# Nanobody variants against ribonuclease P protein component 2

The starting design was a 124-residue nanobody (VHH), modelled against a helical face and neighbouring strands of ribonuclease P protein component 2 from a TACK group archaeon. Every structure and outcome here was computed, and none rests on a binding measurement.

Target sequence: MVKEVRWRYLIFHVHSPLSLKTEDLKVALKNHLRTFLGTYGLSKNPFRLMAYDEESKLGILKCPHRSLEVIKVALALLSTINGEPSAIHVVKVSGTLKKAKSKASQLAEKLKFRWNELEAGMKKPSQATEV

Starting nanobody: EVQLVESGGGLVQPGGSLTLSCAASGFTIRGRTAAWYRQAPGKKRELVAGINSKGVALYMDSVKGRFTISRDNAKNSVYLQMNSLRAEDTAVYYCATFTWDLVGSIIPGRYVLWGQGTLVTVSS

Predicted starting complex, target first:
């Protein structure tokens, strides 16, 4: 019996002092996942960067449902990009690219709105420490 | 009050085994990714293994097939079973947990809580 591949779309947010271009992020993700999975581990857990917005640092990663948790834990363990302390937060998982793009757009708007609110200076935010 | 406490380190012969434990207090590890790191003398702290909230584990190449990370949410603990130990595994081992959001979703960031470490010495 041939099993059909079901796809998942991970909406993620990059936390880094770097202003990464899409191609730099793509290379960084591949190198990071190779560290854990090796060459044929990558072939059994394929992934593709479907979209990345350099301003909001939100992106969408496509992978098979069977690879979802392996990729999520690998991303959770990322600690540097190009030598700089960095992290990747998987915010949401969806079953279609359309829903993932819609969610990423909503998050991008919320990030801008909440940053504007904090910059108005009414409350001092607690800052998370990047490691 | 919030802390991670490692235990189970000690002196062991090459080829031997050791189980490290990491007990969390003041917070629950449920829903968090946890990891073990190690630091050998004169070297930077390096990742050994990680485990997510659903129990999916990843290992660095240097320990694959020899080490097993596990978690017990009911005991609020994370474990590292170390088998076939080698001299190069000698290090202080640190438990870590990760939290993503100290101010809701407004200013996302990753905090890492560290234990104080437990020494493992593998001596021929």
């Amino acid at each position: 019996m041939v099993k059909e591949v079901r796809w998942r779309y991970l909406i993620f947010h990059v936390h880094s002092p770097l202003s990464l271009k899409t191609e730099d992020l793509k290379v960084a993700l591949k190198n990071h996942l190779r560290t854990f999975l090796g060459t044929y581990g990558l072939s059994k857990n394929p992934f593709r960067l479907m979209a990345y917005d350099e301003e909001s640092k939100l992106g969408i990663l496509k992978c098979p449902h069977r690879s979802l948790e392996v990729i999520k834990v690998a991303l959770a363990l990322l600690s540097t990009i190009n030598g700089e302390p960095s992290a990747i937060h998987v915010v949401k998982v969806s079953g279609t690219l359309k829903k993932a793009k819609s969610k990423a757009s909503q998050l991008a708007e919320k990030l801008k709105f909440r940053w504007n609110e904090l910059e108005a200076g009414m409350k001092k935010p607690s800052q998370a420490t990047e490691v | 009050e919030v802390q991670l406490v490692e235990s189970g380190g000690g002196l062991v012969q090459p080829g031997g085994s050791l189980t490290l434990s990491c007990a969390a207090s003041g917070f629950t590890i449920r829903g968090r990714t946890a990891a073990w790191y190690r630091q050998a003398p004169g070297k930077k702290r390096e990742l050994v293994a990680g485990i997510n909230s659903k129990g999916v584990a990843l290992y660095m190449d240097s320990v694959k097939g020899r080490f097993t990370i596990s978690r017990d949410n009911a005991k609020n603990s994370v474990y590292l079973q170390m088998n076939s130990l080698r001299a190069e595994d000698t290090a202080v081992y640190y438990c870590a947990t990760f939290t993503w959001d100290l101010v809701g979703s407004i200013i996302p960031g990753r905090y890492v809580l560290w234990g104080q470490g437990t020494l493992v010495t593998v001596s021929s």

Numbering is sequential along each chain, with no antibody scheme applied. In CDR2, Asn52, Lys54 and Val56 gathered around target Glu69, while Leu58 joined framework residues Leu47 and Met60 against target Phe36. In CDR3, Phe98 met target Leu77, Trp100 lay on the strands, and Arg110 reached the backbone at the end of a helix. Each design below was made from the best one so far, called the parent.

## 1. A35E/V103H

Ala35 in CDR1 grazed target Leu77, and Val103 in CDR3 lay at the edge of target Ser126. The double mutant was a far poorer predicted binder than the parent and had no reliable docking arrangement. A charge beside hydrophobic Leu77 may have been costly, but neither mutation was tested alone.

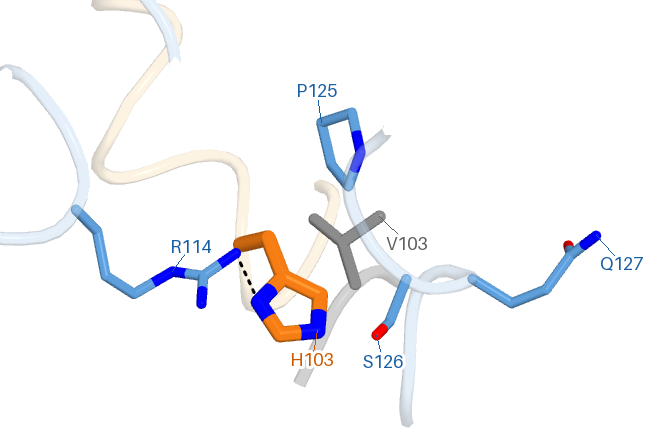
V103H near target Arg114, Pro125, Ser126 and Gln127, with the old side chain gray, the new one orange and target residues blue. Each close-up shows one of several predicted models, with close polar atoms joined by dashes; the text follows the consensus of the predictions, so the two can differ.

## 2. W100Q

The CDR3 residue Trp100 rested on target His15, Ala87, Ile88 and His89. With glutamine there, computed binding went down sharply. The complex could no longer be modelled with confidence, probably because a flexible amide cannot cover the strands as a broad indole ring does.

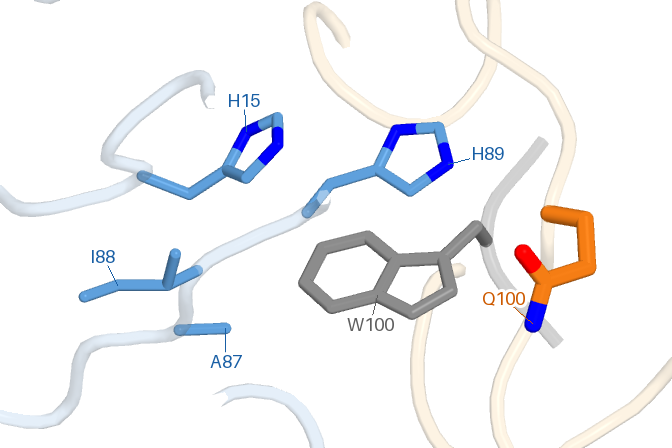
W100Q with target His15, Ala87, Ile88 and His89.

## 3. N52V

Asn52 in CDR2 hydrogen-bonded to target Glu69 and leaned on Val73. This design underperformed the parent in silico by a wide margin, and its placement was uncertain. Valine is similar in size but has no side-chain donor, which suggests that the hydrogen bond mattered.

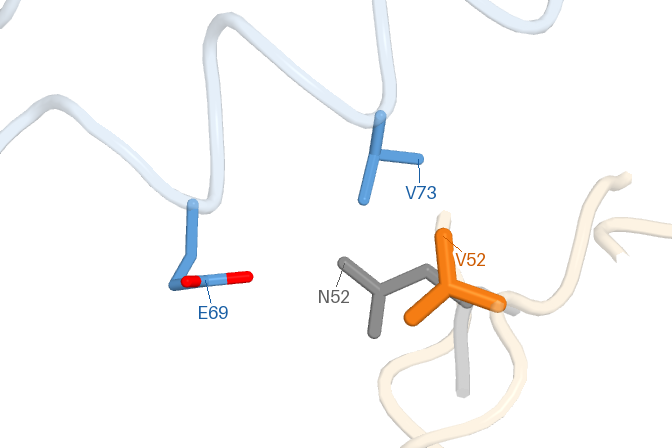
N52V beside target Glu69 and Val73.

## 4. T33V

Thr33 in CDR1 made only glancing contact with target Ala76 and Leu77. Computed binding went up greatly, and T33V was carried forward. Val33 settled against Ala76. Exchanging a hydroxyl for a methyl keeps the branched shape, and probably suited this nonpolar stretch of helix by sparing the cost of burying a polar group.

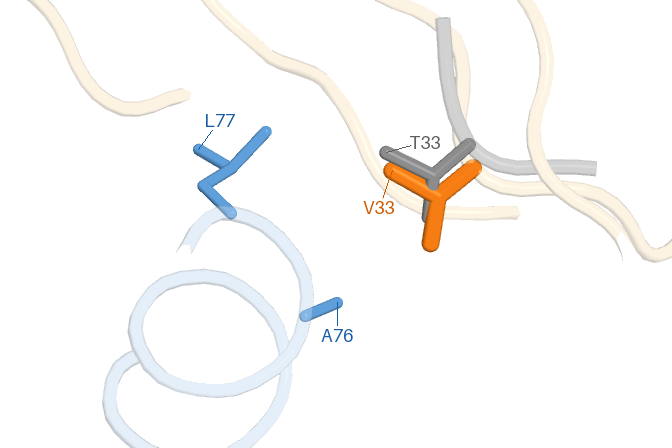
T33V beside target Ala76 and Leu77.

## 5. I51V/S105N

Ile51 in CDR2 skimmed target Val73, as Ser105 in CDR3 did target Arg114. The result was a much poorer predicted binder than the new parent. Val51 had no persistent contact, while Asn105 remained marginal to Arg114. The binder's Gly104 backbone gained a hydrogen bond to that arginine, but Met60 left target Phe36 and Trp100 left target His15. The lost packing may have outweighed the new bond, though either mutation could have been responsible.

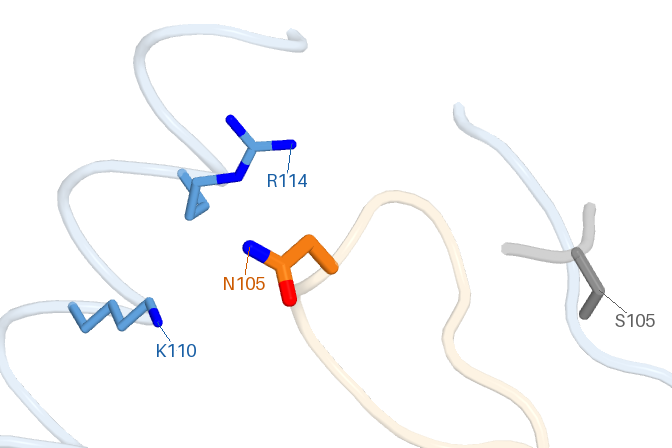
S105N with target Lys110 and Arg114.

## 6. G104L

Gly104 in CDR3 lay just within reach of target Arg114. Leucine sent computed binding steeply down, leaving no dependable model of the complex. So light a contact does not explain the loss; the loop may need glycine's flexibility or small size here.

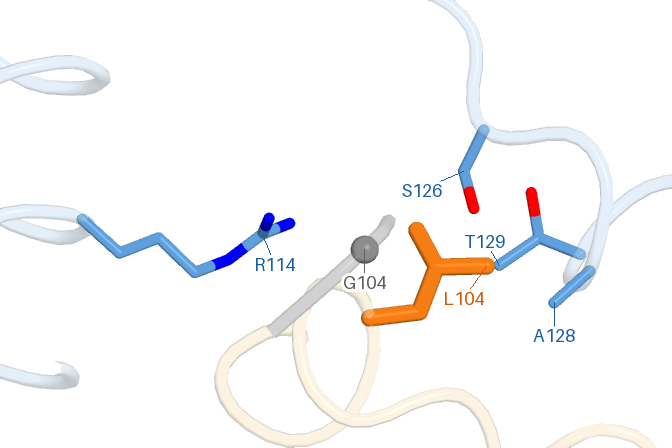
G104L with target Arg114, Ser126, Ala128 and Thr129.

## 7. N52P/W100L

This design replaced both Asn52, the hydrogen-bond partner of target Glu69, and Trp100, which covered the target strands around His89. It heavily underperformed the parent in silico, and no convincing pose emerged. Proline cannot donate that bond and leucine offers less surface than tryptophan, so both may have contributed.

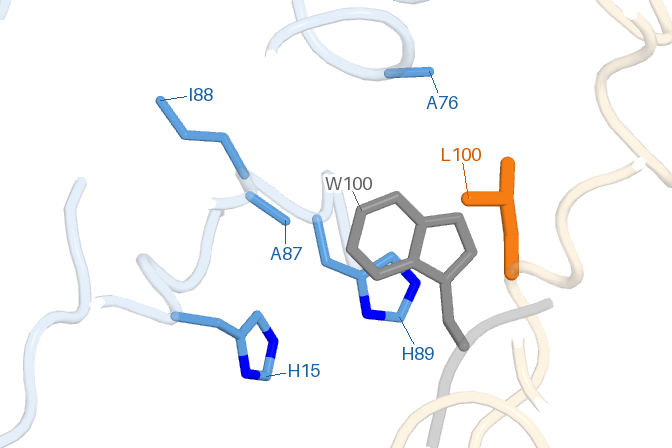
W100L with target His15, Ala76, Ala87, Ile88 and His89.

## 8. R110I

Arg110 in CDR3 hydrogen-bonded to the backbone of target Ala76 and Leu78 and lay against Ala87. Isoleucine made a far poorer predicted binder, with no trustworthy placement. Carbonyls at a helix end often lack partners, and arginine probably satisfied them in a way that a short hydrocarbon side chain cannot.

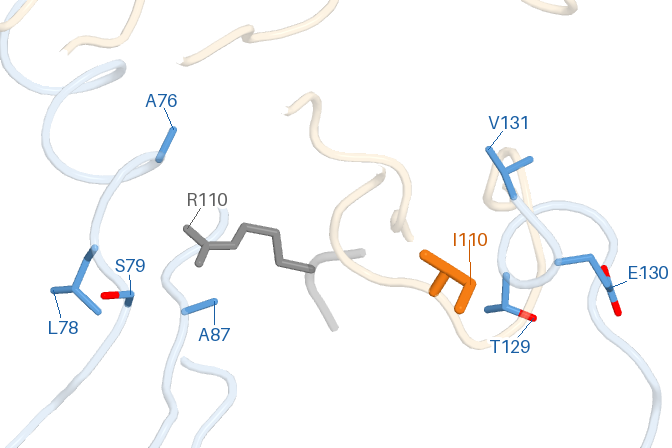
R110I with target residues including Ala76, Leu78, Ser79 and Ala87.

## 9. L102T

Leu102 in CDR3 sat against target Val91. The threonine variant outperformed the parent in silico and took its place. Thr102 contacted target His13 and Leu111 and hydrogen-bonded to His89. Nearby, binder Val103 reached target Leu111, and Trp100 exchanged target His15 for Ala76. A small side chain with a hydroxyl may fit this histidine-lined surface better than leucine.

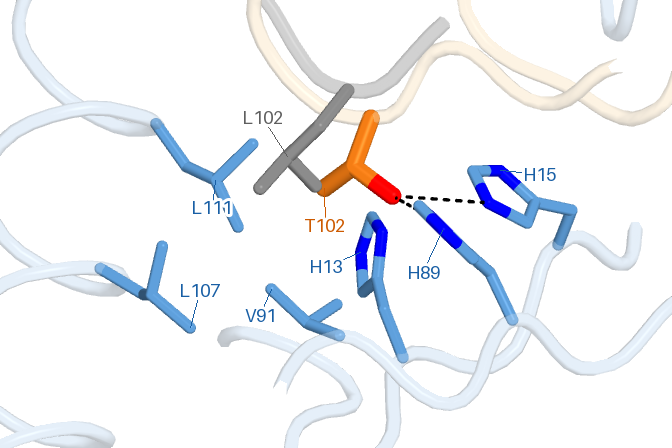
L102T with target His13, His15, His89, Val91, Leu107 and Leu111.

## 10. R110F

In the parent, now carrying T33V/L102T, Arg110 still bonded to the backbone of target Ala76 and Leu78. Computed binding fell a long way with phenylalanine, and the binding mode became uncertain. As with isoleucine, nonpolar bulk apparently could not replace arginine's hydrogen-bond donors.

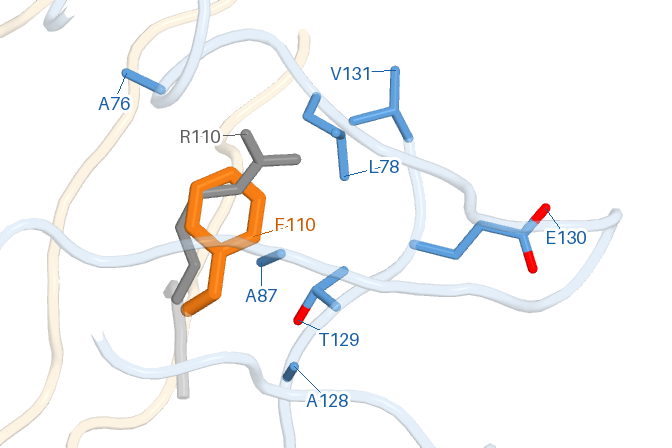
R110F with target residues including Ala76, Leu78 and Ala87.

## 11. G109D

Gly109 in CDR3 brushed target His15. Aspartate gave a poorer predicted binder than the parent and found no lasting partner. Binder Thr102 lost its contact with target His13 and its bond to His89, while Trp100 moved from target Ala76 back to His15. Binder Ile107 and Pro108 gained contacts with target Leu111 and His89, respectively. The added charge may have been unfavorable, but these mixed changes give no clear cause.

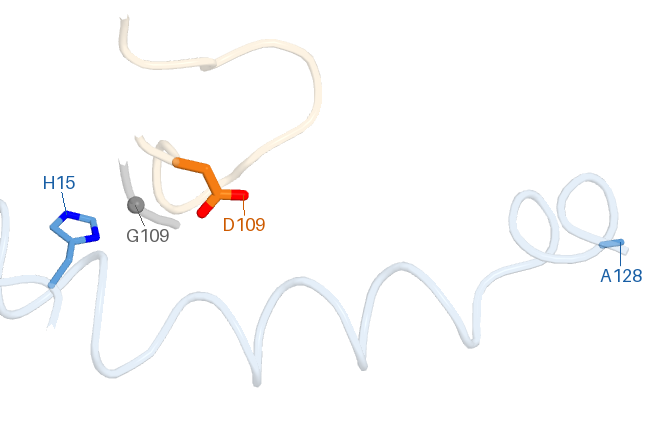
G109D with target His15 and Ala128.

## 12. Y111P

The binder's Tyr111, in CDR3, scarcely reached target Ala128. With proline, the design underperformed badly in silico and could not be placed reliably. Proline restricts the backbone and removes the aromatic ring, either of which might have disturbed the loop that presents neighbouring Arg110.

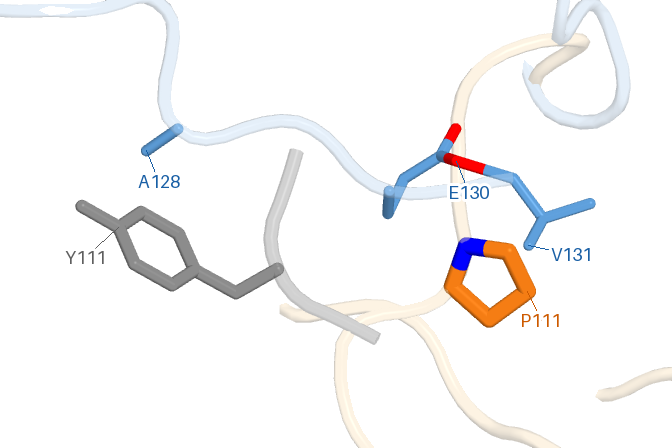
Y111P with target Ala128, Glu130 and Val131.

## 13. S105G/G109Q

Ser105 and Gly109, both in CDR3, had faint contacts with target Arg114 and His15, respectively. Computed binding went up, and both mutations were kept. Neither new residue held a steady target contact, but the pose shifted. Binder Pro108 met target His89, Trp100 traded target Ala76 for His15, and Thr102 lost its packing on target His13 and its bond to His89.

Much the same changes accompanied the decline with G109D, so they do not explain this gain. An altered loop conformation is plausible, although neither mutation can be credited alone.

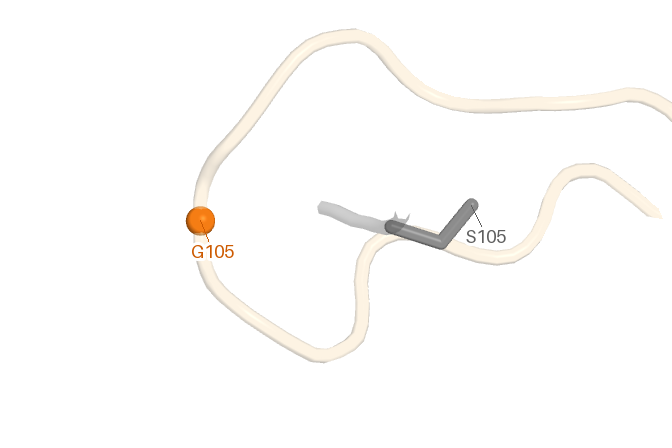
S105G, with no target residue close enough to be drawn.

## 14. K54R/W100L

Lys54 in CDR2 formed a salt bridge with target Glu69, and Trp100 lay across target His15, Ala87, Ile88 and His89. Against the updated parent, this was a much poorer predicted binder, lacking a well-defined pose. Arginine preserves the charge, and W100Q alone had been damaging, so loss of the indole is the likelier cause, though K54R was not isolated.

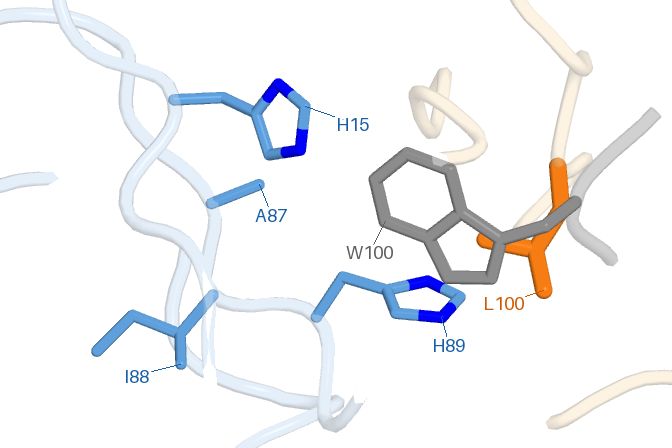
W100L with target His15, Ala87, Ile88 and His89.

## 15. N52R

The parent's Asn52 retained its hydrogen bond to target Glu69 and its contact with Val73. Arginine drove computed binding far down. It formed a salt bridge with Glu69 and still touched Val73, but also pressed against the positively charged target Lys72. Repulsion and extra bulk probably outweighed the bridge. Taken with N52V, this suggests that the position needs a compact, neutral hydrogen-bond donor.

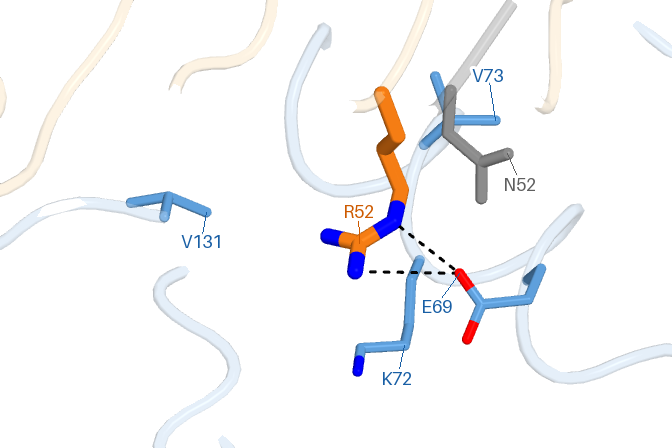
N52R with target Glu69, Lys72, Val73 and Val131.

## The best design and what the target favors

Design 13, carrying T33V/L102T/S105G/G109Q, was the best overall and a far better predicted binder than the start. Its interface was modelled with confidence.

Final nanobody: EVQLVESGGGLVQPGGSLTLSCAASGFTIRGRVAAWYRQAPGKKRELVAGINSKGVALYMDSVKGRFTISRDNAKNSVYLQMNSLRAEDTAVYYCATFTWDTVGGIIPQRYVLWGQGTLVTVSS

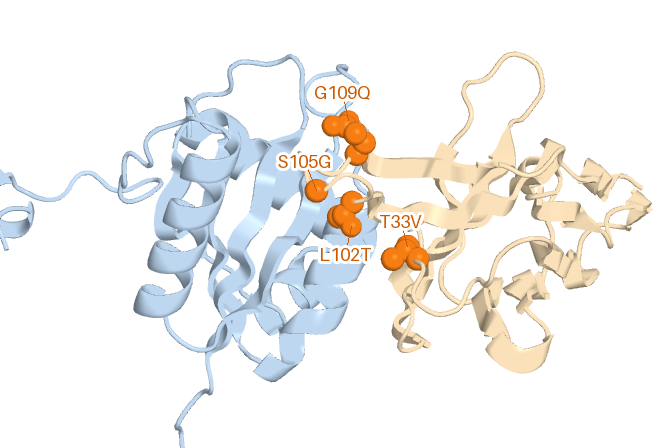
The whole final complex, with the target pale blue, the binder pale orange and side chains that differ from the start as orange spheres.

On the target's helical face, the predictions favored nonpolar side chains, with valine preferred to threonine at binder position 33. Binder Leu47, Leu58, Met60 and Phe98 covered the patch around target Phe36 and Leu77, and binder Lys64 bonded to the Phe36 backbone, although none of these was varied. Target Glu69 was best served by a small, neutral donor, Asn52, alongside the positive charge of Lys54.

In CDR3, the predictions favored the broad ring of Trp100 on the strands and the long reach and donors of Arg110 at the helix end. Threonine was preferred to leucine at 102, though its hydrogen bond did not persist in the final model. Gly104, Tyr111 and the Gly105/Gln109 pair were favored despite little direct contact, perhaps for loop shape.

The changes to avoid in the binder, by these predictions, were a nonpolar or bulky positive residue at 52, a smaller side chain at 100, hydrophobic replacements at 110, leucine at 104, aspartate at 109 and proline at 111.